A tryptophan near the start of a leucine-rich helix marks this site, with an arginine beside it and a beta strand close by. The target is an alpha/beta hydrolase-fold protein from Actinomycetes, possibly a single domain of it, and the binder is a 68-residue minibinder. Every structure and binding effect described here is a computed prediction, not a measurement.

Target: MAPRASGTDTQSMLLEEFLPLLAGEGLDTGRTAVFGLSMGGFGALLLASQHRVPSLRAVAAMSPAVWSLYDAGRDDNFDSAEDFAANDIFALRPELELLPKRIDCGTSDNLLYSVKDYVSDLPGGHQGGFKDGGHDSGYWRSILPDVLTFIGRNLA

Starting binder: MAKFFLDLDDPADREFLRDFLRIAREKGLAIPGLDDEDFDGDDDEILEALRRRGLFPIMMRLEAARRR

Folding the sequences together gives this model.
């Protein structure tokens, strides 16, 4: 069930165009991680939660565009099937229990509350945190060395 | 608000991608679909190759780089 006309049309593009490409990208070659930012962070967590990446060793998300019940659009958070996929990611958190995971978000980012809500019940623990920064490439550049170090450790 | 792609005409996005490629290489990481032989150029050449192939969505797989 793919979102199409919600206030999250960006989810439809991710679900219909990017996820199949990453899930179908080549044969399993062993130690793999998925990484993303913003909508790509949401996608990375979703692929990991759905166990669609063989031999996945880690997932990292920078400022992932995840929505809680309280942030999924102020007027009709659950009125459309198109928003259902984002809310399912919260239900899928148990699927990540055994996977090393790192999640970062800037404290000036509009997604901050949603990301905090997502990680607040994320079993198995996670790395990353919340420091000063917005939803922009400057912030992502500032955390990138730590994110890629995390990935490298888990692919070694 | 939510970001779907990197805009290589935006200097901030270009610098993010340059940092990403440099640091990934330093950490021994490779991006599947970027054959090391085909994309072992300077950063501008690599950025242009990524743009042409559409391989730089805001979401990627990473693998340990092959040695040598």
């Amino acid at each position: 069930m793919a979102p199409r006309a919600s206030g999250t049309d960006t989810q439809s593009m991710l679900l219909e165009e990017f996820l199949p490409l990453l899930a179908g990208e080549g044969l399993d070659t062993g130690r793999t991680a998925v990484f993303g930012l913003s909508m790509g962070g949401f996608g990375a967590l979703l692929l990991a939660s759905q166990h669609r990446v063989p031999s996945l060793r880690a997932v990292a998300a920078m400022s992932p565009a995840v929505w809680s019940l309280y942030d999924a659009g102020r007027d009709d958070n659950f009125d459309s099937a198109e928003d259902f996929a984002a809310n399912d990611i919260f239900a899928l958190r148990p699927e990540l229990e055994l996977l090393p995971k790192r999640i970062d978000c800037g404290t000036s980012d509009n997604l901050l509350y949603s990301v905090k809500d997502y990680v607040s019940d994320l079993p198995g623990g996670h790395q990353g945190g919340f420091k000063d920064g917005g939803h922009d490439s400057g912030y992502w550049r500032s955390i990138l060395p730590d994110v890629l170090t995390f990935i490298g450790r888990n692919l070694a | 608000m939510a970001k779907f792609f990197l805009d290589l005409d935006d200097p901030a996005d270009r610098e993010f991608l340059r940092d990403f490629l440099r640091i990934a290489r330093e950490k021994g990481l490779a991006i599947p679909g970027l054959d090391d032989e085909d994309f072992d150029g300077d950063d501008d050449e690599i950025l242009e190759a990524l743009r042409r192939r559409g391989l730089f969505p805001i979401m990627m797989r990473l693998e340990a780089a092959r040695r040598r």

Each design makes swaps in the parent sequence, the best binder so far, which carries on unchanged unless stated.

The first design combines M1T, D19E, I58Y and M59A. Binder M1 hydrogen-bonds to target H135, D19 forms a salt bridge with target R141, I58 lies against target L37, M39 and G40, and M59 fills a hollow around target G43, A44 and L47. Computed binding goes down. E19 keeps the bridge and Y58 finds target L14 and F18, but T1 lets go and A59 falls short of L47. The underfilled hollow is one possible cause.

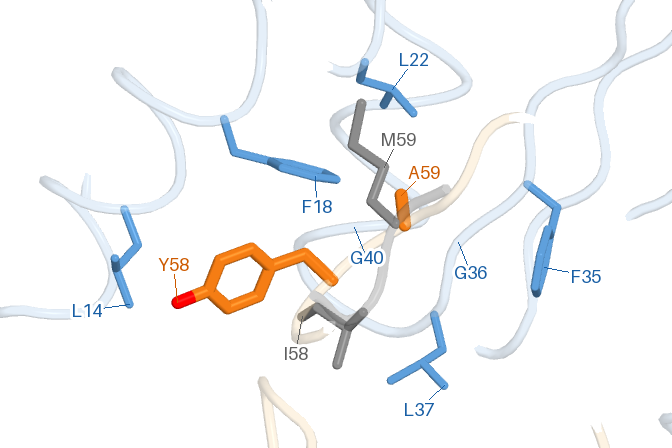
M59A and I58Y near target F18, L22 and L37, with old side chains gray, new ones orange and target residues blue. In every panel, a dashed line is a polar contact in that particular model; a bond that most other predictions lack is treated as absent in the text.

L29W enlarges a loop leucine resting on target L148 and I151. The design scores below the parent sequence. The indole also reaches target G152 and L155, but binder K27 loses target T149 and binder F20 loses target L144, so the bulk may unsettle neighboring contacts.

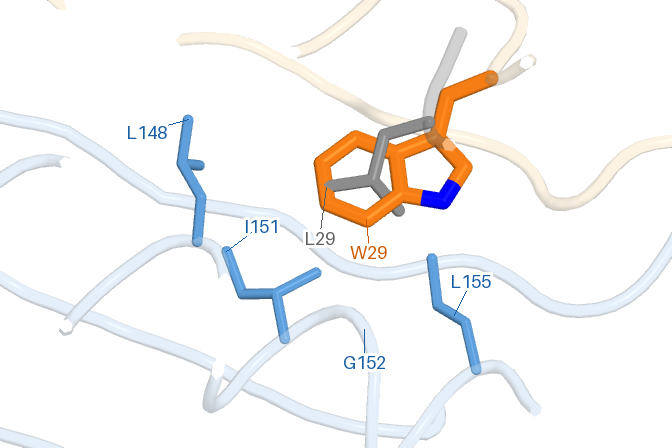
L29W beside target L148, I151, G152 and L155.

F20R replaces a helix phenylalanine lying on target F35, L144 and L148. The design underperforms badly in silico. No reliable binding arrangement emerges, probably because this oily patch cannot compensate a buried charge.

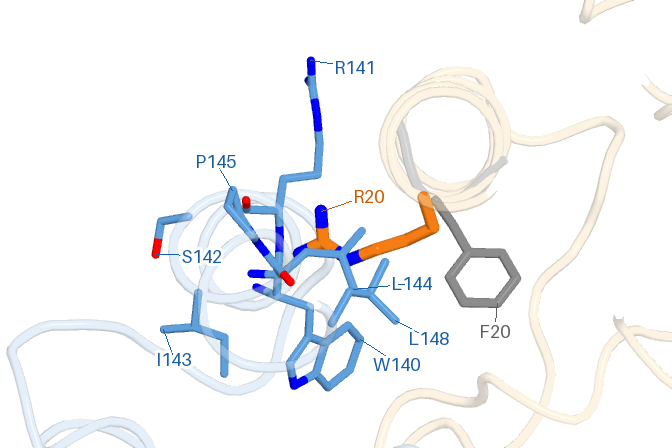
F20R overlaid on the parent pose, near target L144 and L148.

F4L, D13N, I58V and R61H come together. Binder F4 touches target T10 and M39, I58 covers target L37 to G40, and D13 and R61 hydrogen-bond to target S137 and T32 respectively. The modelled interaction gets weaker. N13 keeps its bond, but L4 moves to target M13 and L14, V58 retains only L37, and H61 turns to target L22. The binder's N-terminus also loses contacts, which may contribute.

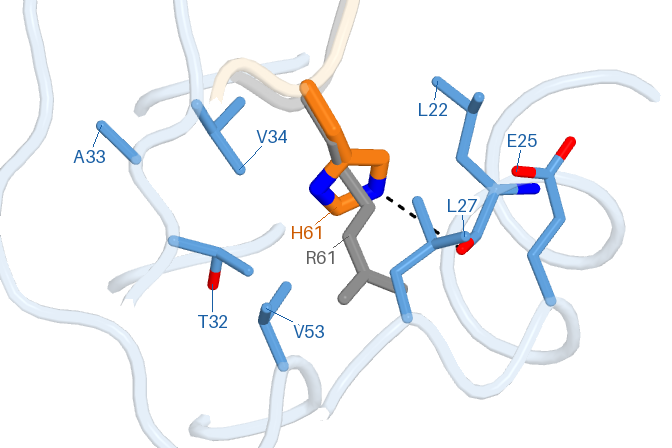
R61H among target L22, T32 and V53.

K3I changes a lysine that leans on target L37 and W140 while its backbone bonds to target S38 and M39. Computed binding drops sharply. The pose shifts, and I3 pairs with the backbone of target A33 and F35. Beta-branched isoleucine may favor strand pairing in this other position.

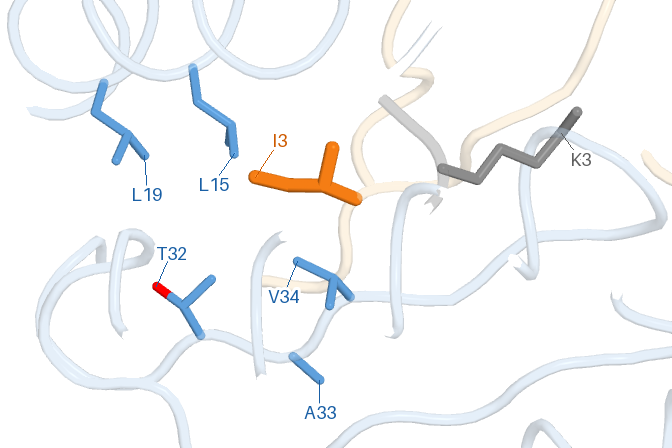
K3I near target T32, A33 and V34, with the old binder overlaid on the new pose.

A2R, F16E, I23L and A64E are tried as a set. Binder A2 touches target M39, F16 nestles among target L37, M62, W140, R141 and L144, I23 meets target L144, P145 and L148, and A64 grazes target R31 and L155. The result scores far below the parent sequence. The complex cannot be modelled with confidence; a carboxylate in F16's largely nonpolar pocket is the chief suspect, though it is not tested alone.

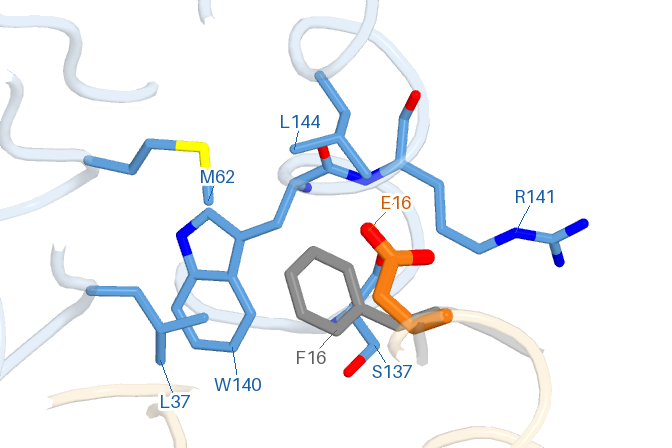
F16E overlaid on the parent pose, among target L37, M62 and W140.

R61L replaces a strand arginine that hydrogen-bonds to target T32. Computed binding stays about level. Leucine settles against target L22, T32 and V34, apparently trading the polar bond for nonpolar contact of similar value. The parent sequence keeps R61.

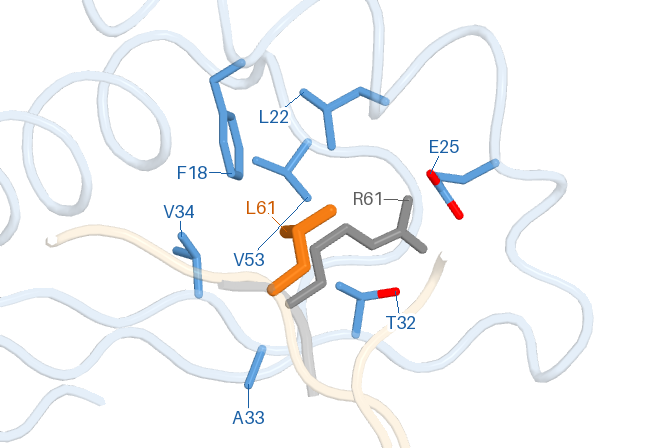
R61L beside target L22, T32 and V34.

A2S, F4L, E15K and I58S are combined. Binder A2 and F4 both touch target M39, E15 rests against target R141, and I58 both packs and pairs its backbone with target L37. The design outperforms the parent sequence in silico and takes its place. S2 brushes target H135, K15 stays on R141, and S58 keeps only the backbone bond. L4 now bonds to the backbone at target M39, while binder F5 and L6 gain target M39 and L37. A better-seated N-terminal loop may explain the gain, but no single swap can be credited.

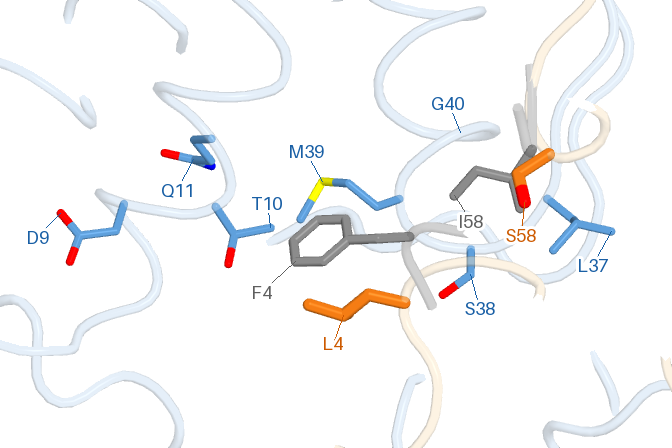
I58S and F4L around target L37, S38 and M39.

M59F puts a ring in place of the methionine that contacts target L19, L22, G40, G43 and A44. The modelled interaction weakens. F59 adds target F18 and V34 but loses L19 and G43. With the earlier alanine variant, this suggests that the hollow suits a long, flexible side chain.

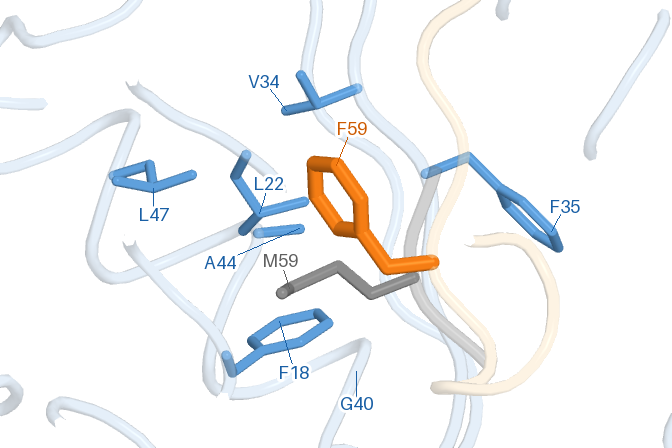
M59F among target F18, L22, V34 and A44.

F56N changes a loop residue with no persistent target contact. Computed binding goes up, and this becomes the parent sequence. N56 makes no lasting contact either, while binder M59 exchanges target L19 for L47. The contacts do not clearly explain the gain; asparagine may suit the loop leading into the strand.

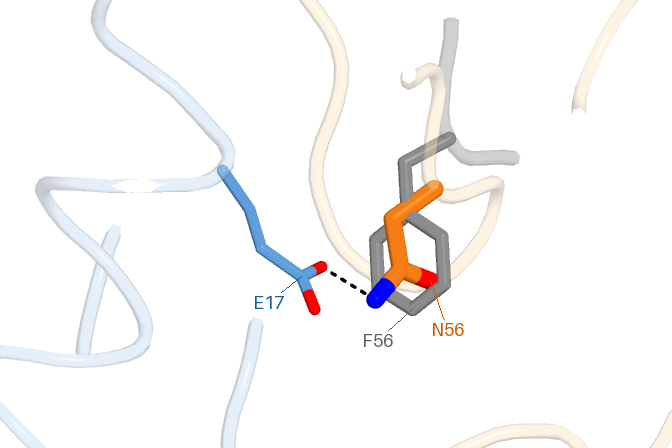
F56N with target E17.

L4D, F16L, D19Y and F20H alter the binder's contact with target M39, both phenylalanines on the target helix, and the salt bridge to target R141. The design scores far below the parent sequence. In a shifted pose, D4 holds M39, but L16 loses target F35, L37, M62 and L144, H20 keeps only L144, and Y19 touches R141 without a charge pair. A poorly filled hydrophobic core probably contributes.

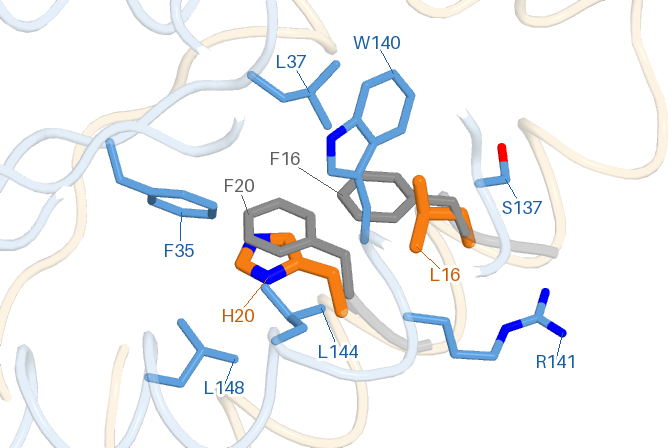
F16L and F20H near target F35, W140 and L144.

F20L, P57I, S58A and L62M follow. Binder F20 covers target F35, L144 and L148, P57 skims F35, S58 pairs with target L37, and L62 bonds to target T32 and A33 while touching I151. Computed binding falls steeply. L20 and A58 keep the same partners, I57 makes no stable contact, and binder M62 moves to F35 and L148. Binder F16 also loses F35. These modest changes do not readily account for so large a drop.

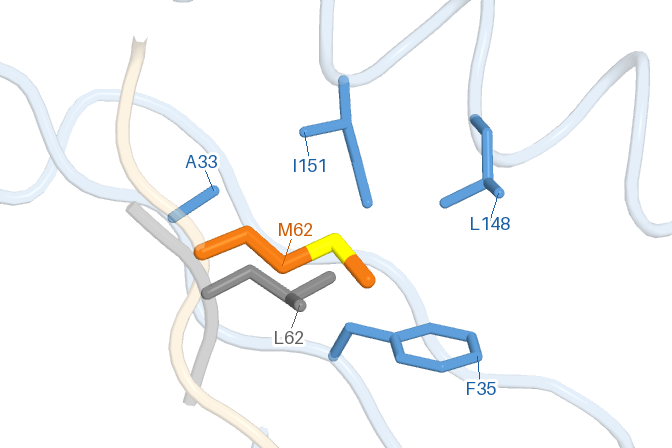
L62M among target A33, F35, L148 and I151.

L6F, K15D, F16E and S58T are made together. Binder L6 sits on target L37 and W140, K15 on target R141, and F16 in the pocket between them, while S58 pairs with L37. The design underperforms severely in silico. It has no dependable pose, like the earlier one containing F16E, which again suggests that the pocket rejects a charge.

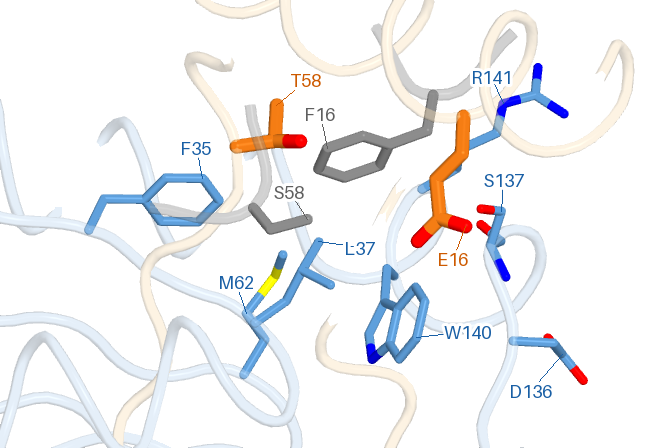
F16E and S58T overlaid on the parent pose, near target L37, W140 and R141.

L62R changes the strand leucine that bonds to target T32 and A33 and lies against I151. The modelled interaction gets much weaker. The binder adopts a different pose, where R62 has no consistent partner. Arginine is probably too polar for the space beside I151.

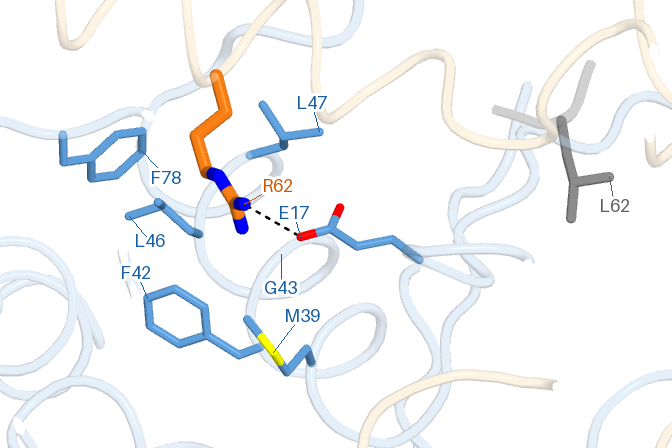
L62R near target F42, L46 and L47, with the old binder overlaid on the new pose.

L4N, L6V, A12Q and K27E form another set. Binder L4 holds target M39, L6 touches target L37 and W140, A12 grazes target S137, and K27 runs along target P145, L148 and T149. This design scores below the parent sequence. N4 and Q12 keep the old contacts, but the shorter V6 misses W140, and E27 loses P145 while still bonding to T149. Thinner packing at both ends of the helix may be responsible.

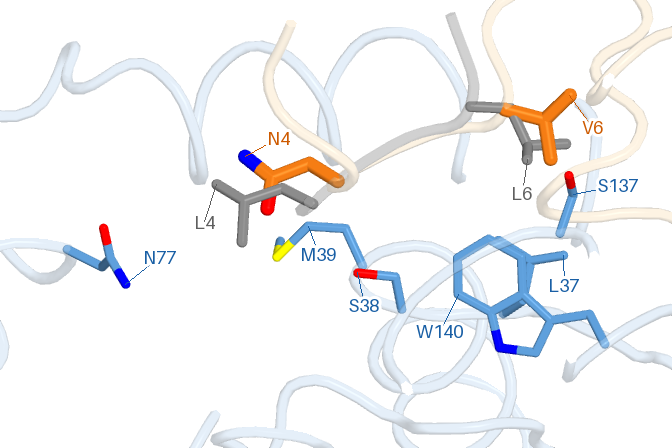
L4N and L6V near target L37, M39 and W140.

S2T, L4Y, D13T and E63L change the binder's contacts with target H135, M39, S137 and T32, respectively. Computed binding goes down a long way. The pose shifts: Y4 reaches target A65, W67 and L111, and L63 finds target F18 and V34. Meanwhile T2 disengages, T13 lacks the hydrogen bond, and binder K3 loses target S38, H135 and W140. The new nonpolar contacts may draw the binder out of position.

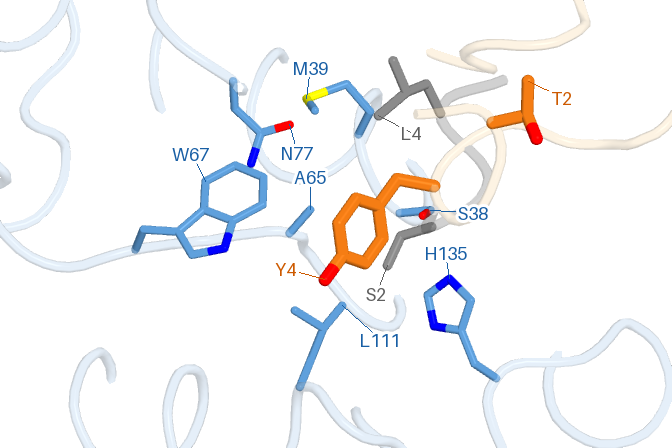
L4Y and S2T near target M39, W67 and H135.

L29R substitutes arginine for the leucine on target L148 and I151. The design scores far below the parent sequence. No trustworthy pose is found. Given the tryptophan result, this spot seems to need a side chain that is both nonpolar and moderate in size.

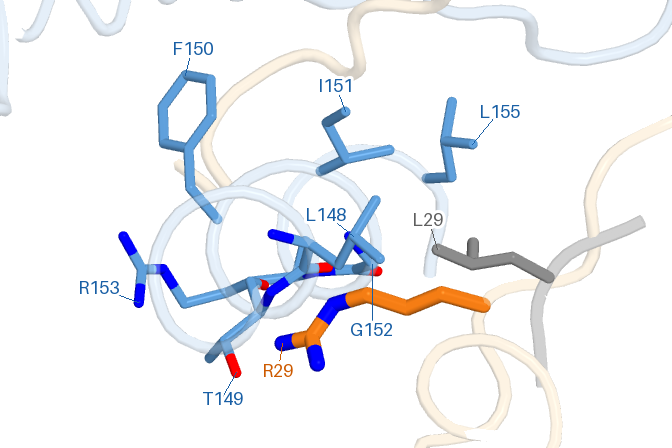
L29R overlaid on the parent pose, beside target L148 and I151.

The best design overall carries A2S, F4L, E15K, F56N and I58S. It outperforms the starting binder in silico, and its interface is predicted with confidence.

Final binder: MSKLFLDLDDPADRKFLRDFLRIAREKGLAIPGLDDEDFDGDDDEILEALRRRGLNPSMMRLEAARRR

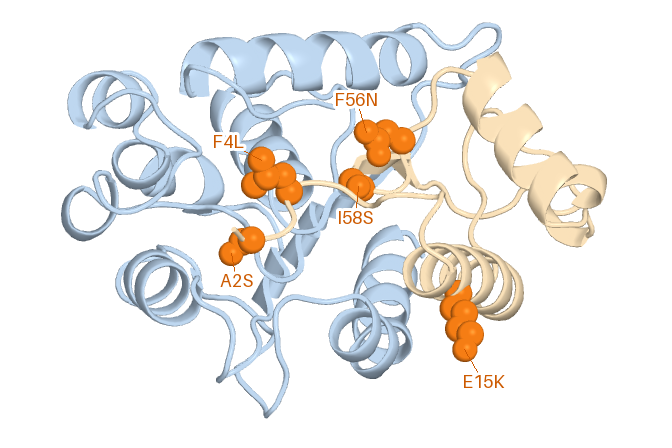
The final complex, with the target pale blue, the binder pale orange and side chains that differ from the start as orange spheres.

The predictions favor a binder that covers the target's hydrophobic helix face and pairs with its strand. Along the helix, that means phenylalanines at binder 16 and 20, an aliphatic side chain at 23, and leucines at 29 and 62 against target I151. Binder D13, D19 and K27 supply polar contacts to target S137, R141 and T149. Binder 58, 60 and 62 bond to the backbone of target L37, F35 and A33, with methionine preferred at 59. Serine suffices at 58, arginine or leucine serves at 61, and asparagine beats phenylalanine at 56. The N-terminal loop does best with K3 and L6 on target W140 and L4 on target M39.

The predictions disfavor arginine at binder 20, 29 or 62, isoleucine at 3, and larger rings at 29 or 59. Glutamate at 16 also looks harmful, though that evidence comes only from combined swaps.